The starting design was a nanobody (VHH) of 118 residues, modelled against immunity protein 70 of a polymorphic toxin system from Aureimonas.

Target sequence, possibly one domain of the protein: MIDGRMSLDGTSVEDRIEGSVYRARDEFETLDAIVTNGIRSWQFQGDDLIEFVRRCIYAMVDAGAKPFDGDIGGVAPNFYPTDRWGTTREDIADSLIAEWQRQGGGELPFWSYAFAFVEDYYPDGWPEPRR

Starting nanobody: EVQLVESGGGLVQPGGSLRLSCAASDYTFRRLNLGWYRQAPGKGREFVAAIGVIGSTDYADSVKGRFTISRDNSKNTVYLQMNSLRAEDTAVYYCAAWWPSSEEPEYWGQGTQVTVSS

Predicted structure:
């Protein structure tokens, strides 16, 4: 249980979890940033780190953010919402955490697993991806 | 509307370096792909480099290893560091931006002249 934990700089874990939503709204949030914050600012490891990451994902998805995919390379769209990890907060979190754990469960490469709001990038709507 | 203003062009000797900057006036800059294109006299505008929303980069083959694109979203600015400059790099350099849904640039700066002269 991570409730009430304070960072080295005096930020509560609850404020950082809610901060994920604001970061996703401001431009986008990434799993690598969340993981790095958990490790370096709160010194989370093991189950505490997993709980922290899960709660950040839940907060973002509950607020309406989605995972985004894609890469610059000449073929549009090149930063787009995806259902690749599922559509519920539980499926998205379980899938992404499982992928992260298979990579060792430590810090991730920059820009890993972005979350953003569809309307901020596609104000006229996004076509539903084929299932 | 996104307005893009380039700076940092000039005259430089072969083998020299320049750093181009492009500042945007609008916070939507952070949601756009950014790039640099160039146009030599009598030629069409050609791709130089691009950087995506999440920081992935792409380069024309002619500039790989010599040019580096970067972005600083806190300053609404994209950069092009140009090293080992050659006469063939002489052109007007244009900053460009586009939404991820677009296949091509949608917003352009006025351009900045880069001249590499022996």
């Amino acid at each position: 249980m991570i409730d009430g934990r304070m960072s080295l700089d005096g930020t509560s874990v609850e404020d950082r979890i809610e901060g994920s939503v604001y970061r996703a709204r401001d431009e986008f949030e990434t799993l690598d940033a969340i993981v790095t914050n958990g490790i370096r600012s709160w010194q989370f490891q093991g189950d505490d780190l997993i709980e922290f990451v899960r709660r950040c994902i839940y907060a973002m998805v509950d607020a309406g953010a989605k995972p985004f995919d894609g890469d610059i390379g000449g073929v549009a769209p090149n930063f787009y919402p995806t259902d690749r990890w599922g559509t519920t907060r539980e499926d998205i979190a379980d899938s992404l955490i499982a992928e992260w754990q298979r990579q060792g469960g430590g810090e991730l490469p920059f820009w890993s697993y972005a979350f953003a709001f569809v309307e901020d990038y596609y104000p006229d709507g996004w076509p539903e991806p084929r299932r | 509307e996104v307005q893009l203003v380039e700076s940092g062009g000039g005259l430089v000797q072969p083998g020299g370096s320049l750093r181009l900057s492009c500042a945007a006036s609008d916070y939507t800059f952070r949601r756009l792909n950014l790039g640099w294109y160039r146009q030599a006299p009598g030629k069409g505008r050609e791709f130089v480099a691009a950087i995506g929303v999440i920081g992935s980069t792409d380069y024309a083959d002619s500039v790989k290893g010599r040019f580096t694109i970067s972005r600083d979203n806190s300053k609404n600015t994209v950069y092009l560091q140009m090293n080992s400059l050659r006469a063939e790099d002489t052109a007007v350099y244009y900053c460009a931006a586009w939404w991820p849904s677009s296949e091509e640039p949608e917003y352009w700066g006025q351009g900045t002249q880069v001249t590499v002269s022996s």

All three of the nanobody's binding loops, the CDRs, met the target. In CDR1, Arg30 and Arg31 formed salt bridges with target Asp26 and Asp120, respectively. In CDR2, Val53 and Ile54 lay against target Phe28 and Phe79. CDR3 ran alongside target Ala76, Asn78, Tyr121 and Tyr122. Residues are numbered sequentially along each chain, not by an antibody scheme.

All structures and binding effects described here were computed, and none was measured. Each design was made from, and compared with, the best one so far, called the template.

## Design 1: A50V

Ala50 in CDR2, which only grazed target Ile72, was changed to valine. The A50V mutant was predicted to bind less avidly than the template and was dropped. No reliable pose emerged, so the cause was uncertain, though the branched side chain may have been too wide for the space.

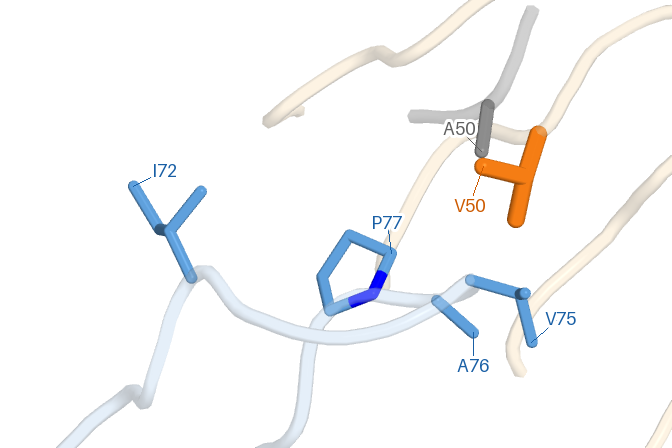
The A50V change near target Ile72, Val75, Ala76 and Pro77, with the old side chain in gray, the new one in orange and target residues in blue. Each close-up shows one of several predicted models, with close polar atoms joined by dashes; some don't hold up in repeat predictions, and the text doesn't count them.

## Design 2: I54Y

Ile54 in CDR2 was changed to tyrosine. The isoleucine had rested against target Phe28, Phe79 and Trp111, with a hydrogen bond from its backbone to Trp111. With I54Y installed, the nanobody was expected to be a far inferior binder. Its placement was uncertain, but a long, rigid ring with a polar tip plausibly fitted this aromatic patch less well than a compact aliphatic group.

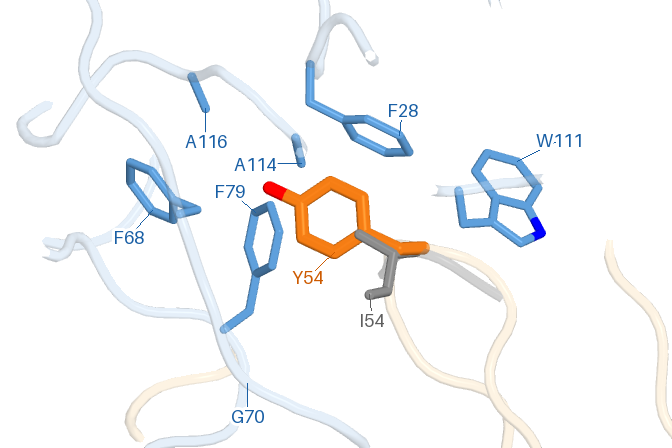
The I54Y variant laid onto the template's pose, near target Phe28, Phe79 and Trp111.

## Design 3: R31F

Phenylalanine replaced Arg31 in CDR1. Besides its salt bridge to target Asp120, the arginine had lain against Tyr121 and hydrogen-bonded to the backbone of Arg25. In the R31F variant, predicted recognition of the target was much poorer than in the template. The new contacts could not be assigned, but phenylalanine has neither a charge nor a side-chain hydrogen-bond donor, which probably explained the loss.

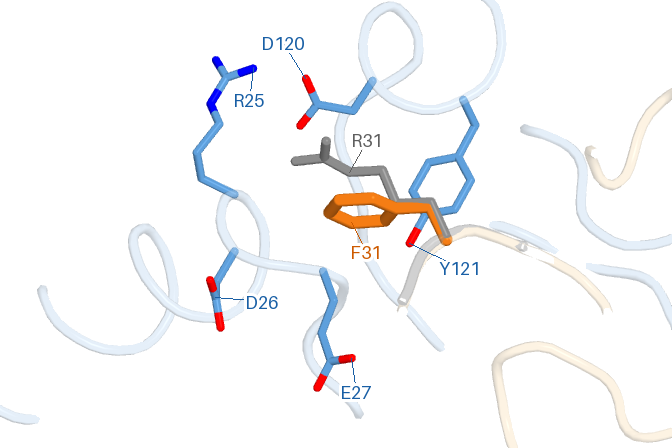
The R31F variant laid onto the template's pose, near target Arg25, Asp120 and Tyr121.

## Design 4: R30N

Arg30, the CDR1 partner of target Asp26, was changed to asparagine. The mutant was predicted to bind less avidly than the template. It had no dependable pose, but a short, neutral amide cannot form a salt bridge, and that was the likely cost.

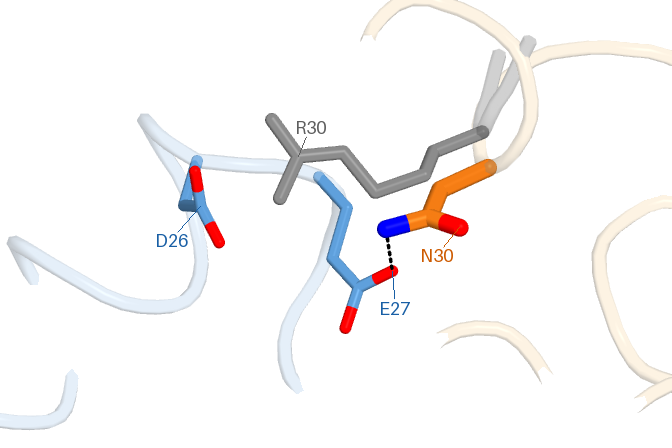
The R30N change beside target Asp26 and Glu27.

## Design 5: I54F

Ile54, seated in CDR2 against target Phe28, Phe79 and Trp111, was changed to phenylalanine. With I54F installed, the nanobody was modelled as a much weaker binder and could not be placed with confidence. Since phenylalanine lacks tyrosine's hydroxyl, the size or shape of the ring seemed the problem common to both.

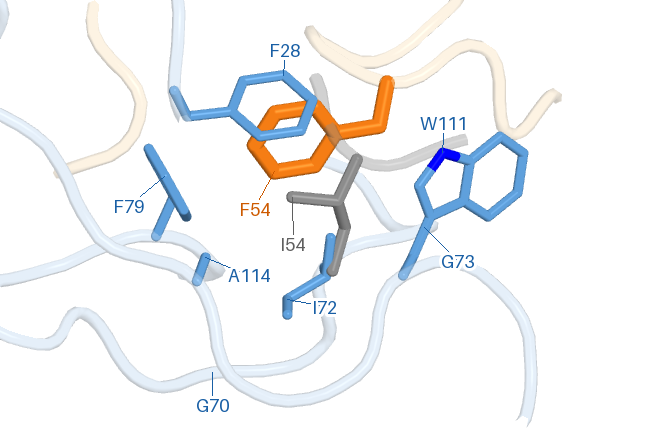
The I54F change among target Phe28, Phe79, Trp111 and Ala114.

## Design 6: R31H

Histidine replaced Arg31, which had linked CDR1 to target Asp120, Tyr121 and the Arg25 backbone. Predicted recognition was poorer than in the template, though the drop was smaller than with phenylalanine. No trustworthy pose was obtained. Histidine may have kept some polar interactions, but it is shorter than arginine and mostly uncharged at neutral pH.

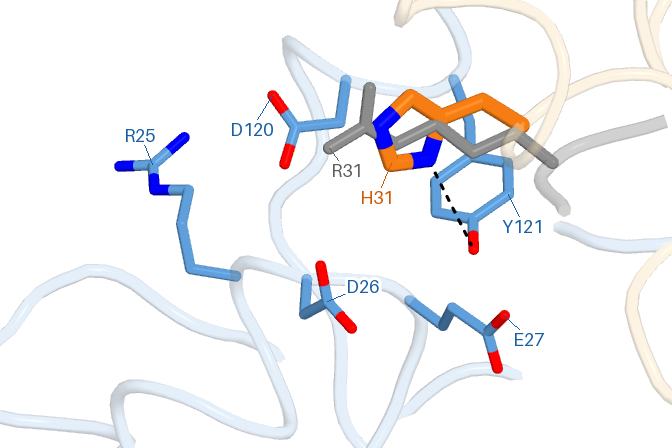
The R31H change near target Arg25, Asp26, Glu27, Asp120 and Tyr121.

## Design 7: G55R

Gly55 in CDR2, which made only glancing contact with target Trp111, was changed to arginine. The G55R mutant was predicted to bind more avidly than the template, and it became the new template.

Arg55 formed a salt bridge with target Glu27 and lay against Trp111, while binder Ser56 gained a hydrogen bond to the backbone of target Ile72. Arginine probably suited the site because its charged tip could reach an acid while its long side chain covered a neighbouring ring.

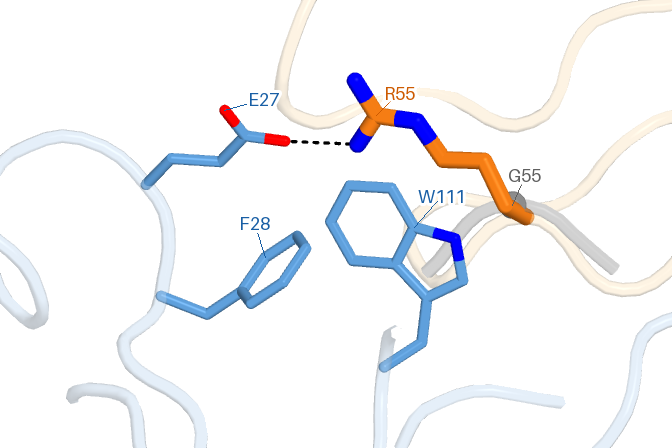
The G55R change beside target Glu27, Phe28 and Trp111.

## Design 8: E103D

Glu103 in CDR3, which leaned on target Ala76, was shortened to aspartate. With E103D installed, the nanobody was expected to be a roughly equivalent binder, and the change was not kept. Asp103 made no lasting contact with the target, suggesting that the glutamate's contact had contributed little.

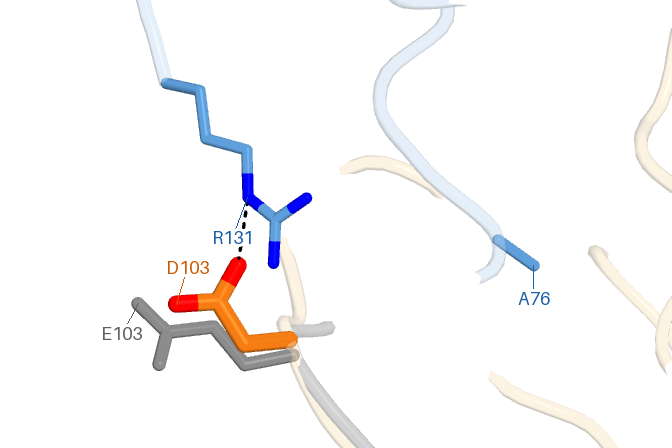
The E103D change with target Ala76 and Arg131.

## Design 9: P100S

Pro100 in CDR3 was changed to serine. The proline had touched target Phe79 and shared a backbone-to-backbone hydrogen bond with Asn78. In the P100S variant, predicted recognition improved over the template, and the change was carried forward with G55R.

Ser100 kept both interactions, and it also nestled against target Asn78 and hydrogen-bonded to it through its side chain. Binder Glu103 gained contact with target Val75. The hydroxyl, and perhaps release from proline's rigid ring, may have let the loop fit more closely.

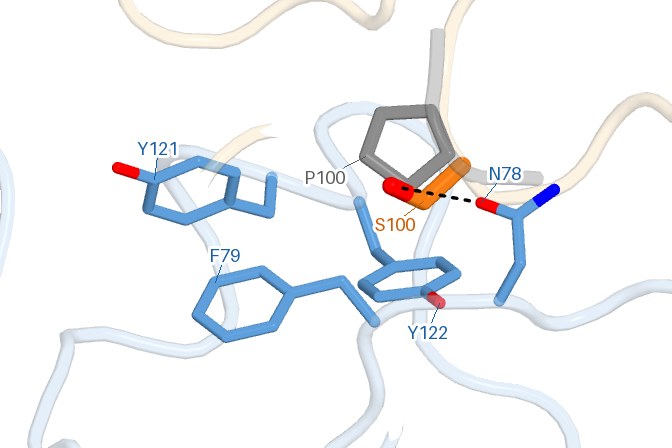
The P100S change near target Asn78, Phe79, Tyr121 and Tyr122.

## Design 10: R30W

Tryptophan replaced Arg30, the CDR1 residue paired with target Asp26. The R30W mutant was predicted to bind far less avidly than the template, and its position on the target was unresolved. Like asparagine, tryptophan removed the positive charge, and its bulk beside an acidic surface may have added a further penalty.

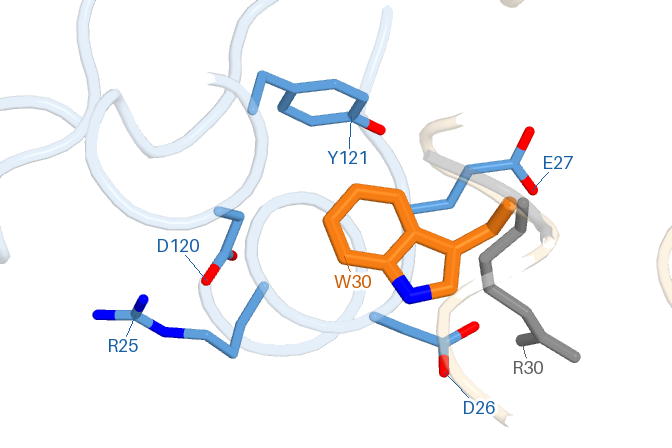
The R30W variant laid onto the template's pose, near target Arg25, Asp26 and Glu27.

## Design 11: R31N

Arg31 in CDR1 was changed to asparagine. In this template the arginine hydrogen-bonded to the backbone of target Arg25, Asp26 and Glu27 while still engaging Asp120 and Tyr121. With R31N installed, the nanobody was computed to be a far inferior binder, with no reliable pose. Polarity alone was apparently no substitute for arginine's reach and charge.

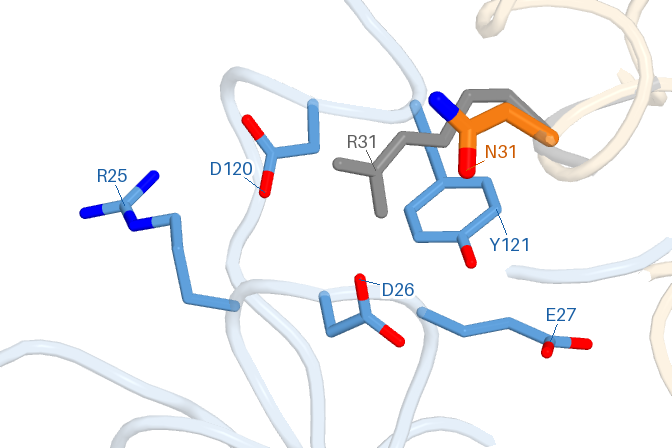
The R31N variant laid onto the template's pose, near target Arg25, Asp26, Glu27, Asp120 and Tyr121.

## Design 12: S101D

Ser101 in CDR3, which sat against target Tyr122, was changed to aspartate. Predicted recognition was much poorer than in the template. No dependable contacts were available to explain this. One possibility was that a carboxylate, which is costly to shield from water, was poorly tolerated against a ring on an already acidic target.

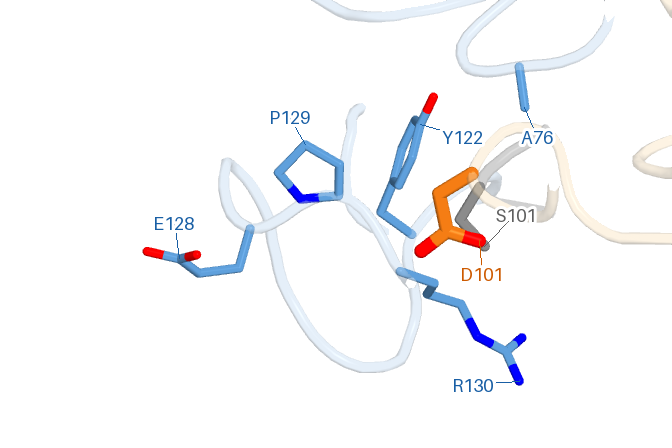
The S101D change with target Tyr122, Glu128, Pro129 and Arg130.

## Design 13: I54F

I54F was made again, now in the template carrying G55R and P100S. Here Ile54 touched target Phe28, Asp71 and Phe79, and its backbone hydrogen-bonded to Asp71. The mutant was predicted to bind far less avidly than the template.

Phe54 contacted target Phe28, Phe79, Trp111 and Ala114. However, binder Arg55 lost its salt bridge to target Glu27, binder Ser56 its hydrogen bond to target Asp71, and binder Asn33 its contact with target Ile72. The ring seemed to find room only at the expense of the surrounding interface.

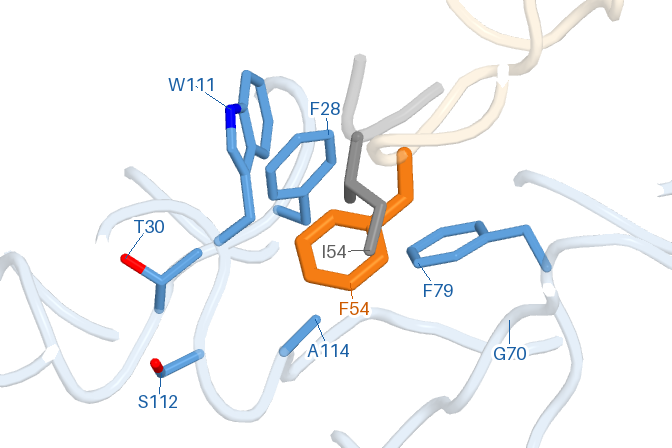
The I54F change amid target Phe28, Thr30, Phe79, Trp111 and Ala114.

## Design 14: I51Y

Ile51 in CDR2, which scarcely reached target Ile72, was changed to tyrosine. With I51Y installed, the nanobody was expected to be a much weaker binder. No convincing pose showed why. This position often faces into an antibody domain, so a large ring may have disturbed the support for CDR2.

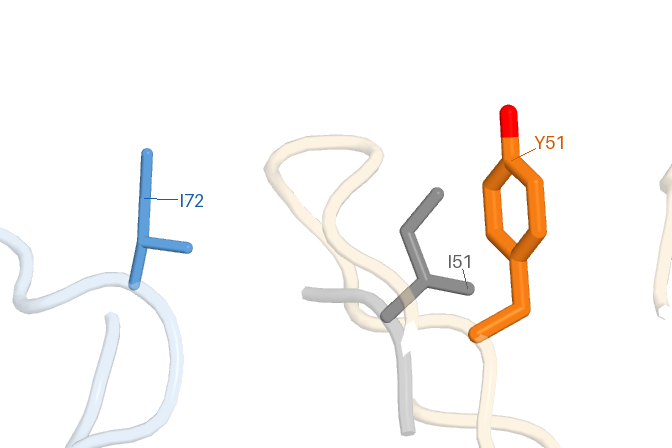
The I51Y change with target Ile72.

## Design 15: R55S

Serine replaced Arg55 in CDR2. The arginine had paired with target Glu27, lain against Trp111 and hydrogen-bonded through its backbone to Asp71. In the R55S variant, predicted recognition was far poorer than in the template. Although the pose was uncertain, the result agreed with the earlier comparison to glycine: a small, neutral residue probably could not engage both the acid and the ring.

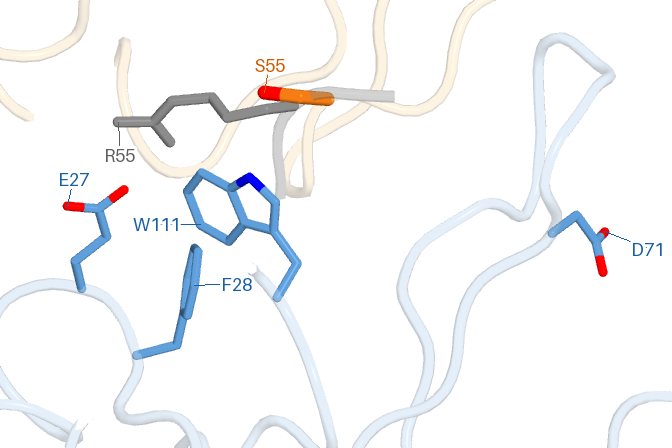
The R55S change near target Glu27, Phe28, Asp71 and Trp111.

## Design 16: I54W

Ile54, the CDR2 residue in contact with target Phe28, Asp71 and Phe79, was changed to tryptophan. The mutant was predicted to bind far less avidly than the template.

Trp54 spread across target Phe28, Thr30, Gly70, Phe79, Trp111 and Ala114, and the nanobody shifted. Binder Ser100 gained contact with target Tyr122, but binder Arg31 lost its hydrogen bond to the target Glu27 backbone. Binder Asn33 and Val53 also parted from target Ile72 and Phe28, respectively. As with the other aromatic residues here, excess bulk was the likely cause.

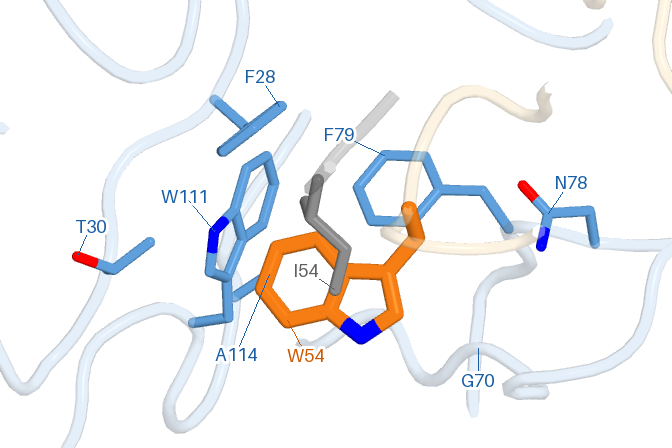
The I54W change among target Phe28, Thr30, Gly70, Phe79, Trp111 and Ala114.

## Design 17: N33L

Asn33 in CDR1, which touched target Ile72 and hydrogen-bonded to Asn78, was changed to leucine. With N33L installed, the nanobody was predicted to be a superior binder, and the change was kept.

Leu33 rested against both target residues. Binder Ser100 lost its side-chain hydrogen bond to target Asn78 but gained one to the Phe79 backbone, along with a further bond from its own backbone to Asn78 and contact with Tyr122. Leucine resembles asparagine in shape but is nonpolar, so it may have suited target Ile72 better while the nearby hydrogen bonds rearranged.

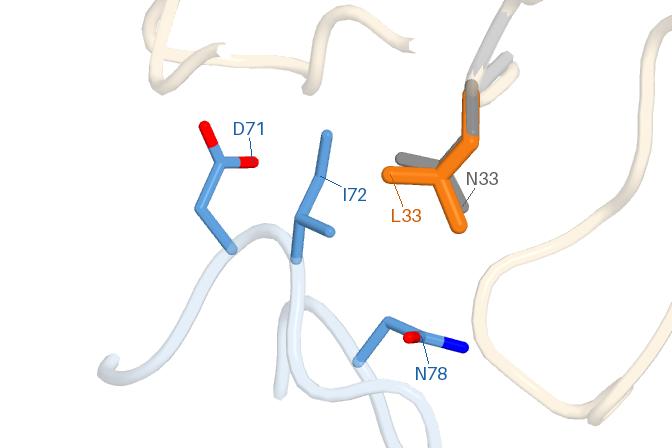
The N33L change beside target Asp71, Ile72 and Asn78.

## What the target asked of a binder

The best design carried N33L, G55R and P100S, and it was predicted to bind far better than the starting nanobody, with a confidently modelled interface.

Final sequence: EVQLVESGGGLVQPGGSLRLSCAASDYTFRRLLLGWYRQAPGKGREFVAAIGVIRSTDYADSVKGRFTISRDNSKNTVYLQMNSLRAEDTAVYYCAAWWSSSEEPEYWGQGTQVTVSS

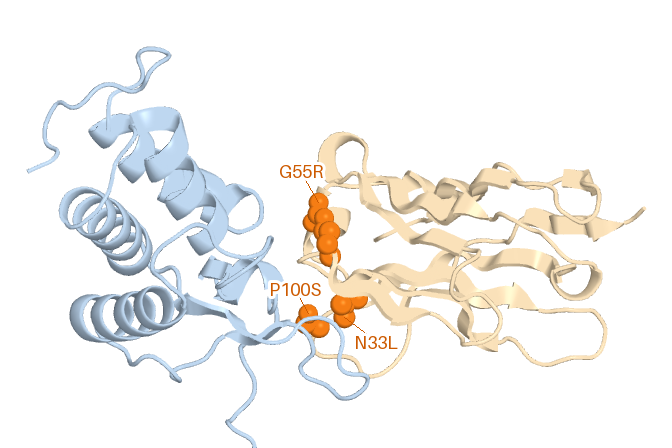
The final complex, with the target in pale blue, the binder in pale orange and the side chains changed by N33L, G55R and P100S as orange spheres.

The predictions favored long, positively charged side chains opposite the target's acids: binder Arg30 at Asp26, Arg31 at Asp120 and Arg55 at Glu27. Every replacement tried for these arginines weakened predicted binding.

At the hydrophobic surfaces, they favored aliphatic residues of moderate size, with binder Ile54 against target Phe28 and Phe79, and binder Leu33 against target Ile72. In CDR3 they favored small, neutral, polar residues, with Ser100 along target Asn78 and Phe79, and Ser101 against target Tyr122. Binder Val53, Ser56 and Trp99 also lay in the interface but were never varied, while position 103 accepted either acidic residue.

Among binder changes, the predictions argued against aromatic rings at positions 30, 31 and 54, tyrosine at 51, aspartate at 101 and, less strongly, valine at 50. A larger side chain could touch more of the target and still lower predicted affinity, so each change had to be judged by its effect on the whole interface.